Researcher: The target is the CRISPR-associated endonuclease Cas2 from Micromonosporaceae: MNRPVLVVYDIVNDRRRAEVRARLGPIADRFQYSGWLVPPEVNLTAARVVADLAAVAGPADRIHGHAPCPDCARRARWLPARQPHRLTRQPGWTAH

The starting design is a nanobody: EVQLVESGGGLVQAGGSLRLSCVASGISLANRIVAWYRQPPGNERDWVATIIQGYLKYADSVKGRFTVSRDNAKNTLYLQMNSLEPEDTATYYCWDYQRRIWGQGTLVTVSS

A model of the two together, with the target as the first chain:
């Protein structure tokens, strides 16, 4: 069963931080300055996401990924009450 | 060997349409995270659109004008570009997240 991946980081270097954002933007929704939610439909593990970001991280950077279980994910709360960004869903098989 | 090959680029007038194709070999595009990027002349590569297991995500600059789709039987990713503007002029690349591979690119030129 696919899980979302919560990604948070502490990256002080502007260039590396921008590169991390460029890697997350195509696959995740930003909910805070250094916080992103990879939706379960993306079907990536926390380990894979963190490994992919580690390629651009420096020695002082901190990156944390967590894939909450379905019950824990359903208990998540936001302020404001809805998610900060929406994915546009369309059928992936439209050329059948 | 894994390859992505883009095609369908060309010269088009502003307001026109083009459809780009990206044919994959060595991997199946089904259920993979694949994307279109573009590199305007003299600029950095910009993200355009991602297709993720039936989810679609678009850059704000192309929403409503571009549509990404996938034909699993042909192992091909498409980018339908409508209402083209000169700012859309770029070399367009397809990209596979898992393998971290790029195609060779196809040039789109939009004239005013």
């Amino acid at each position: 069963m696919n899980r979302p991946v919560l990604v948070v980081y502490d990256i002080v270097n502007d260039r590396r931080r921008a590169e991390v954002r460029a890697r997350l933007g195509p696959i995740a929704d930003r909910f805070q300055y250094s916080g992103w939610l990879v939706p379960p439909e993306v079907n990536l593990t926390a380990a894979r996401v963190v490994a992919d970001l580690a390629a651009v991280a420096g020695p002082a950077d901190r990156i944390h990924g967590h894939a909450p279980c379905p019950d824990c994910a359903r208990r998540a709360r936001w302020l404001p009450a809805r998610q900060p960004h929406r994915l546009t869903r369309q059928p992936g098989w439209t050329a059948h | 060997e894994v390859q992505l090959v883009e095609s369908g680029g060309g010269l088009v007038q502003a307001g026109g349409s083009l459809r780009l194709s990206c044919v994959a070999s060595g991997i199946s595009l089904a259920n993979r995270i694949v994307a279109w990027y573009r590199q305007p002349p003299g600029n950095e590569r910009d993200w355009v659109a991602t297709i993720i297991q039936g989810y679609l995500k678009y850059a704000d600059s192309v929403k409503g004008r571009f549509t990404v789709s996938r034909d699993n039987a042909k192992n091909t990713l498409y980018l339908q570009m409508n209402s083209l503007e000169p700012e859309d002029t770029a070399t367009y690349y397809c990209w596979d997240y898992q393998r971290r591979i790029w195609g060779q690119g196809t040039l789109v030129t939009v004239s005013s």

How does it sit?

Modeller: All structures and effects here are predictions, with no binding measurements behind them. Numbering runs sequentially along each chain, without an antibody scheme. The binder's Ile33 and Ile52 rest against target Val42, and its Tyr55 against target Glu41. Binder Trp47 touches target Pro26, while Thr50 and Lys57 hydrogen-bond to the target backbone between Gly25 and Ala28. In CDR3, Tyr97, Gln98 and Arg100 meet the target helix bearing Arg48 and Asp52.

Researcher: What does Y55R do to the binder?

Modeller: Predicted binding is weaker. Like tyrosine, arginine lies against target Glu41, and it adds contact with target Trp93, including a backbone hydrogen bond. No salt bridge forms, so the charge may not repay the loss of the ring.

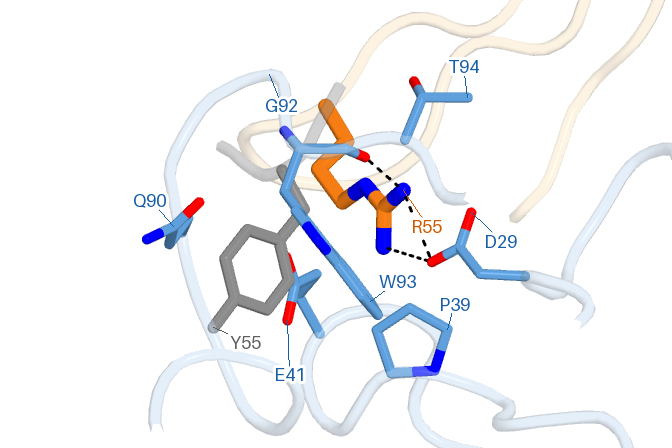
Y55R near target Glu41 and Trp93, with the old side chain gray, the new one orange and target residues blue. These views use one predicted model apiece and draw its polar contacts as dashes; the discussion ignores those that don't recur across predictions.

Researcher: And Y97I?

Modeller: It ranks worse. Tyrosine touches target Ile27, Leu44 and Asp52 and hydrogen-bonds to that aspartate. Isoleucine is shorter and has no hydroxyl, which may matter, but its placement is uncertain.

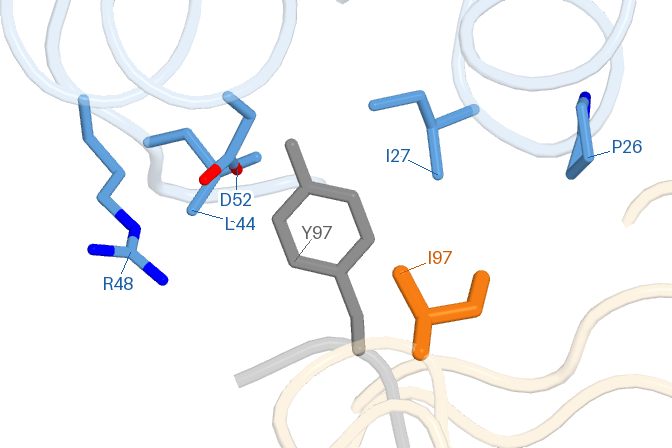
Y97I with target Ile27, Leu44 and Asp52.

Researcher: How does I52E fare?

Modeller: Predicted binding is much weaker. Isoleucine sits against target Val42, and the mutant has no reliable pose. A carboxylate probably suits neither that nonpolar surface nor the neighboring target Glu41.

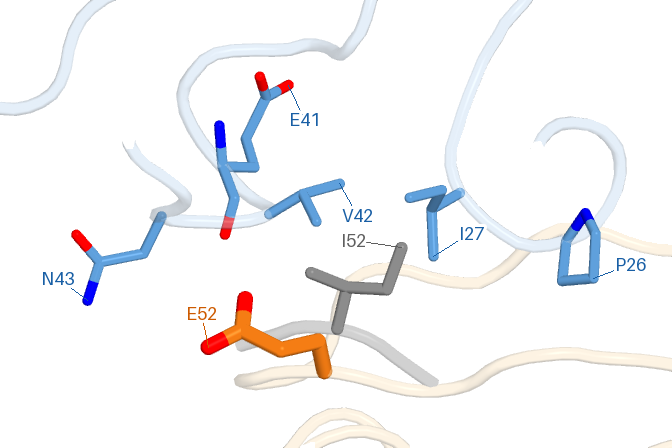
I52E with target Glu41 and Val42.

Researcher: What about L56M+Y97R?

Modeller: The calculation disfavors it. Met56 reaches target Thr94 and His96, where leucine has no steady partner. Arg97 trades the tyrosine's packing for a salt bridge to target Asp52. The binder shifts, losing its Gln98 backbone bond to target Arg48 and its Arg100 packing against target Asp52. Neither change can be blamed alone.

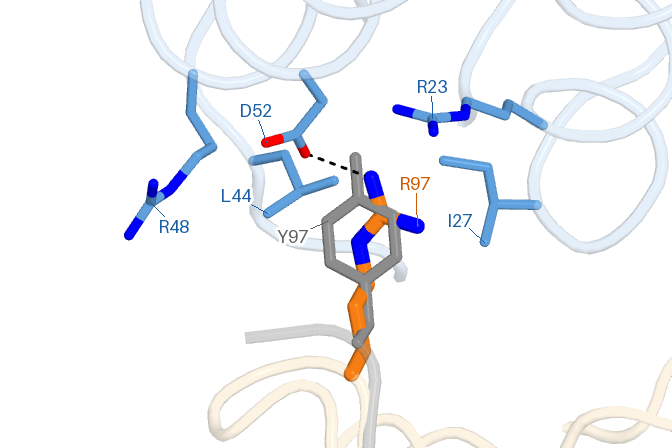
The Y97R change with target Ile27, Leu44 and Asp52.

Researcher: And T50Y?

Modeller: It ranks far worse. Threonine hydrogen-bonds to the backbone of target Pro26. The mutant cannot be placed with confidence, but a large ring plausibly crowds this close approach.

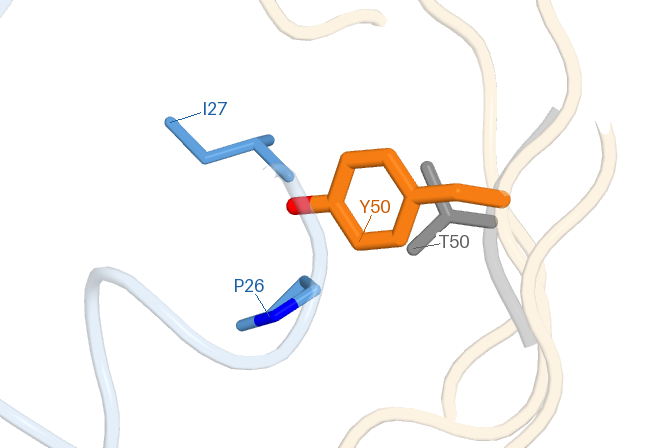
T50Y with target Pro26 and Ile27.

Researcher: What happens with Y97G?

Modeller: Predicted binding is reduced, and the pose is unreliable. Glycine removes the side chain that spans target Ile27, Leu44 and Asp52. No replacement so far seems to match tyrosine's combination of ring and hydroxyl.

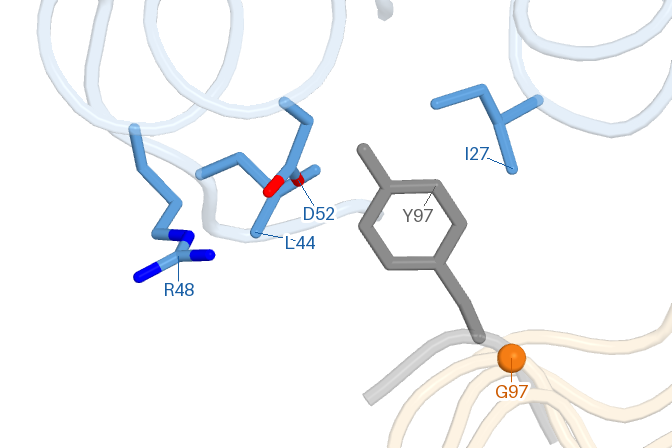
Y97G with target Ile27, Leu44 and Asp52.

Researcher: And N31K, in CDR1?

Modeller: Predicted binding is essentially unchanged. Neither side chain holds a steady target contact. The backbone bond from binder Gln98 to target Arg48 disappears at no evident cost.

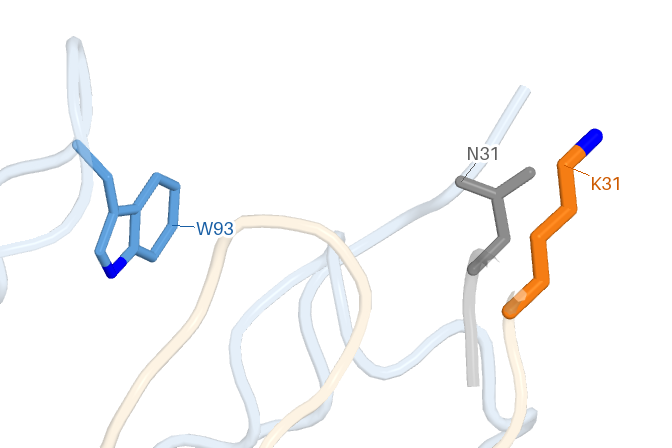
N31K with target Trp93.

Researcher: What does K57H do?

Modeller: It is predicted to weaken binding. Lysine hydrogen-bonds to the backbone at target Gly25 and Ala28. Histidine keeps the Gly25 bond and touches target Pro26 but lets go of Ala28, and the binder's Gln98 bond to target Arg48 also goes. Lysine's reach and flexible, charged tip probably suit this backbone better.

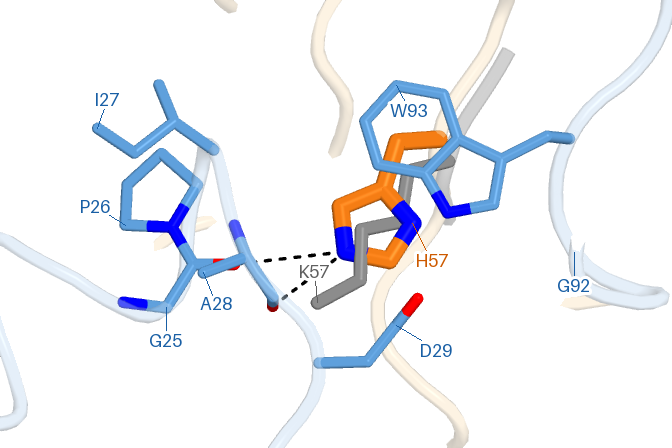
K57H with target Gly25, Pro26 and Ala28.

Researcher: And I52A?

Modeller: Predicted binding is stronger, and this mutant becomes the parent sequence. Alanine gives up the contact with target Val42 and only grazes target Glu41. However, the binder shifts, and its Tyr55 gains target Ile27, Pro39 and Val42. Removing bulk apparently lets the ring settle onto this nonpolar patch.

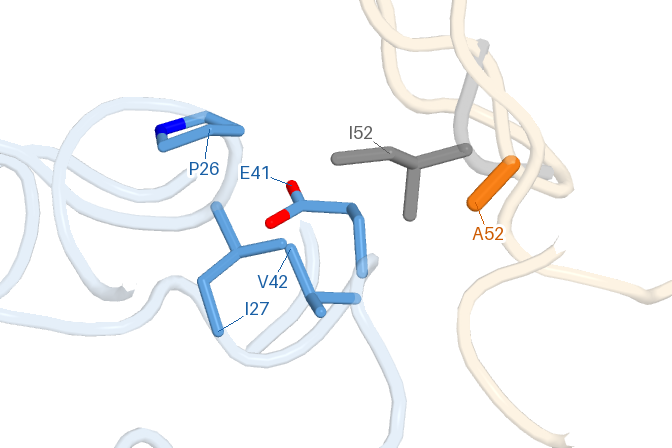
I52A with target Ile27, Glu41 and Val42.

Researcher: What about R100E on that parent?

Modeller: It ranks about the same and is not kept. Arginine forms a salt bridge with target Asp52 but lies near target Arg23. Glutamate instead faces a like charge in Asp52, and binder Tyr97 stops packing against that residue. The contacts do not explain why this costs so little.

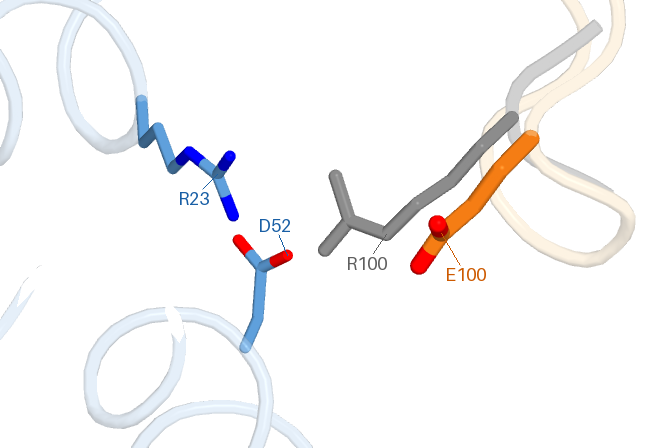
R100E with target Arg23 and Asp52.

Researcher: And Y55K+K57E?

Modeller: The calculation strongly disfavors it and finds no dependable pose. In the parent sequence, Tyr55 covers target Ile27, Pro39, Glu41, Val42 and Arg86, while Lys57 adds a salt bridge with target Asp29 to its backbone bonds. Losing the ring and putting an acid near Asp29 could each hurt.

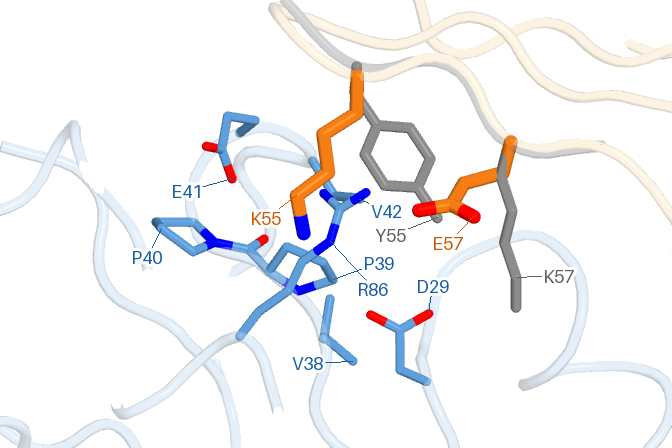
Y55K+K57E laid onto the parent's pose, with target Asp29, Pro39, Glu41 and Val42.

Researcher: How does Y55D fare?

Modeller: Predicted binding is weaker. Aspartate forms a salt bridge with target Arg89, and binder Ala52 gains target Val42. But the tyrosine's broad packing shrinks to target Glu41, now a like charge. A salt bridge seems a poor substitute for covering the patch.

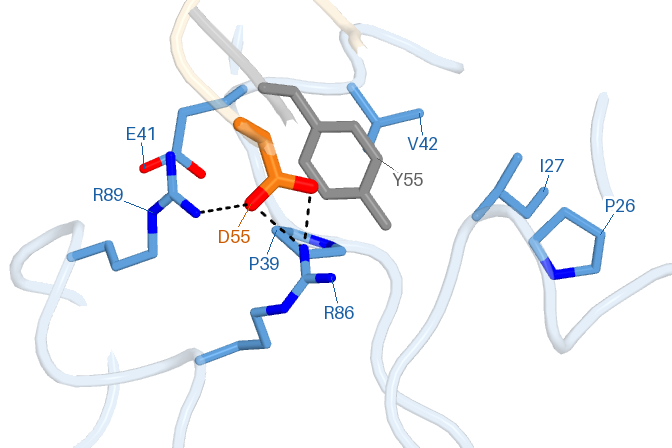
Y55D with target Pro39, Glu41, Val42 and Arg89.

Researcher: And G54D+Y55W?

Modeller: Predicted binding is improved, so both changes enter the parent sequence. Trp55 retains most of the tyrosine's contacts, exchanging target Arg86 for Ala28. Asp54 puts a like charge near target Glu41, which glycine only brushes. Binder Thr50 now packs against target Pro26, Ala52 meets target Val42, and Gln53 bonds to the target Glu41 backbone, although Tyr97 loses its packing with target Asp52. The larger ring is a plausible cause, but neither change appears alone.

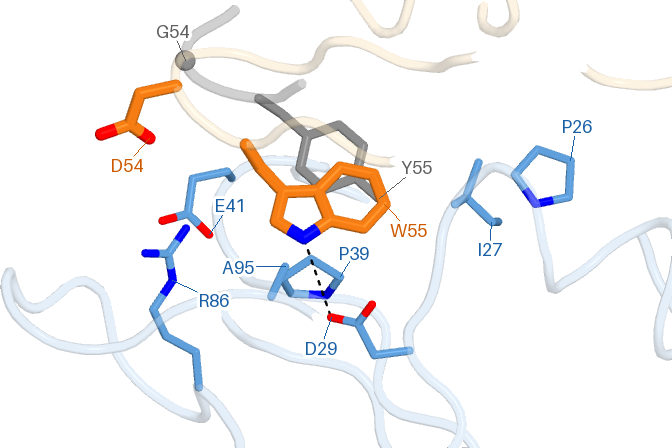
G54D+Y55W with target Ile27, Pro39 and Glu41.

Researcher: What does A52N do?

Modeller: It ranks worse. Asparagine replaces packing against target Val42 with a hydrogen bond to its backbone. Binder Lys57 gains a salt bridge with target Asp29, but Gln53 loses target Glu41, Thr50 loses its packing with target Pro26, and Arg100 nears target Arg23. Together with the isoleucine and glutamate results, this suggests that the position suits something small and nonpolar.

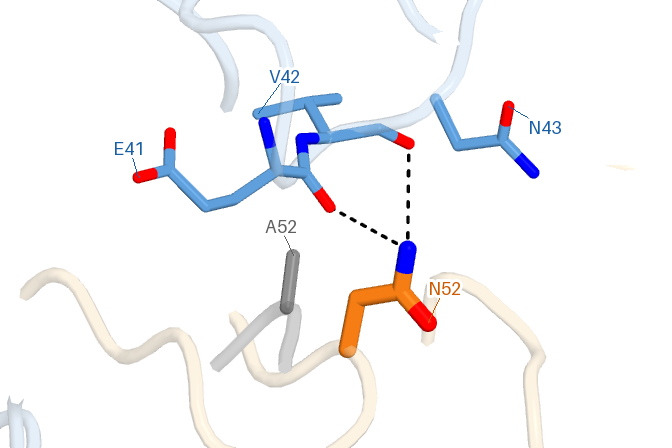
A52N with target Glu41, Val42 and Asn43.

Researcher: And L56H?

Modeller: Predicted binding is about level, so leucine stays. Histidine touches and hydrogen-bonds to target Thr94, where leucine has no lasting contact. This contact near the target's C-terminus seems to add little.

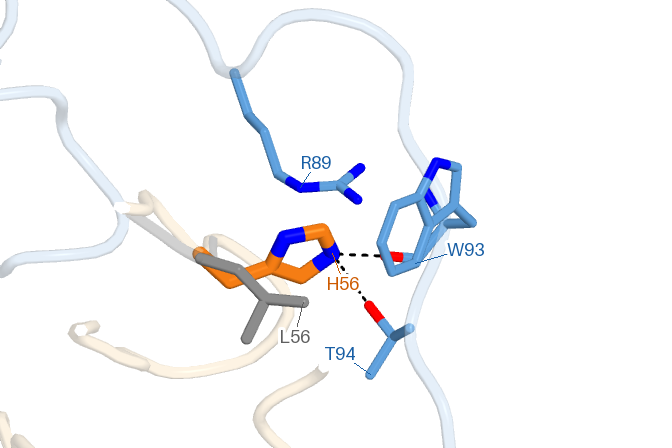
L56H with target Trp93 and Thr94.

Researcher: What about I33A?

Modeller: The calculation favors it, and it joins the parent sequence. Alanine keeps target Val42 but releases Leu44, and the binder shifts. Its Asn31 backbone now bonds to target Asn43, Ala52 meets target Glu41, and Trp55 reaches target Asp29. It gives up Thr50 packing with target Pro26, Tyr97 packing with target Leu44, and the Gln53 bond to target Glu41. Again, less bulk facing target Val42 may allow a better overall fit.

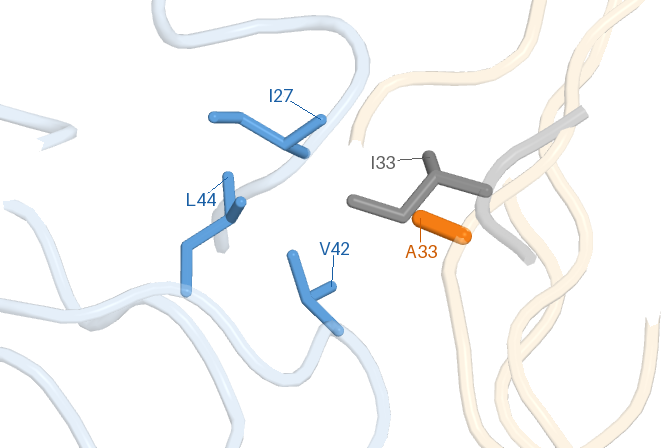
I33A with target Ile27, Val42 and Leu44.

Researcher: And A33T+K57Y?

Modeller: Predicted binding is greatly reduced, with no trustworthy pose. Threonine adds bulk and polarity where alanine meets target Val42, and tyrosine removes the amine that bonds to the backbone of target Gly25 and Ala28. Either could be responsible.

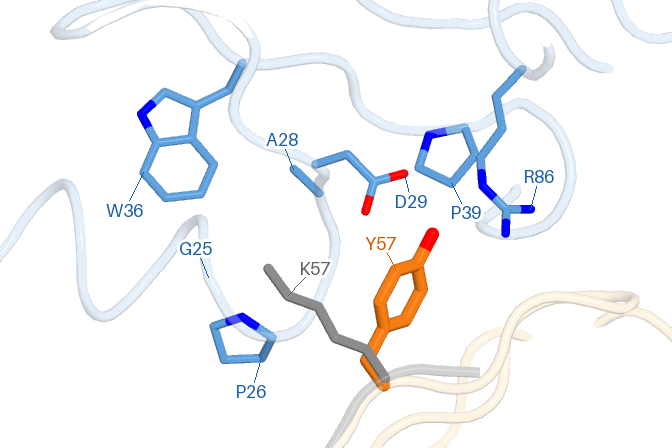
The K57Y change laid onto the parent's pose, with target Gly25, Ala28 and Asp29.

Researcher: How about N31H+K57Y?

Modeller: It ranks far worse, and its placement is uncertain. In this parent, Asn31 hydrogen-bonds to target Asn2 and, through its backbone, to target Asn43, so histidine could disturb that arrangement. Both mutants carrying K57Y fare badly, which casts suspicion on losing the lysine without isolating it.

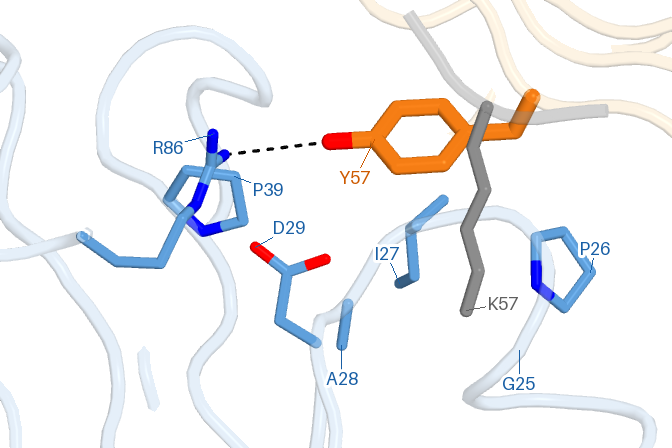
The K57Y change with target Gly25, Pro26 and Ala28.

Researcher: Which design is best overall?

Modeller: The one carrying I33A+I52A+G54D+Y55W, which ranks far better than the start and has a confidently predicted interface. Its sequence is: EVQLVESGGGLVQAGGSLRLSCVASGISLANRAVAWYRQPPGNERDWVATIAQDWLKYADSVKGRFTVSRDNAKNTLYLQMNSLEPEDTATYYCWDYQRRIWGQGTLVTVSS

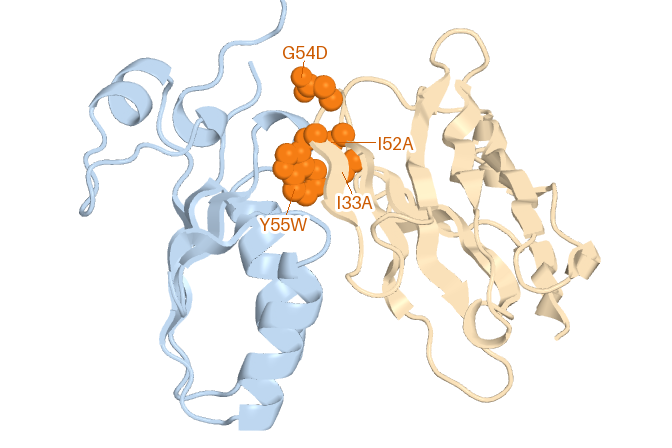
The final complex, with the target pale blue, the binder pale orange and side chains that differ from the start as orange spheres.

Researcher: What does this target want from a binder?

Modeller: The predictions favor a large aromatic at binder position 55, covering target Ile27, Pro39, Glu41 and Val42, with small nonpolar residues at 33 and 52 facing Val42. In the final model, Trp55 also hydrogen-bonds to target Asp29. Binder Asp54 pairs with target Arg89, though its own contribution is unknown.

The target backbone from Gly25 to Ala28 is best served by the binder's compact Thr50 and long Lys57, with Trp47 against target Pro26. Tyrosine is preferred at binder position 97, ending up against target Ile27 while its backbone and that of Gln98 bond to target Arg48. Binder positions 56 and 100 tolerate the single changes tried, and so does 31 in the starting pose, before it engages the target.

The predictions disfavor charge at 55, larger or polar residues at 52, a bulky ring at 50, and replacing Lys57 or Tyr97. An extra hydrogen bond or salt bridge is not enough by itself, and the favored mutants appear to gain from how the whole binder settles against the target.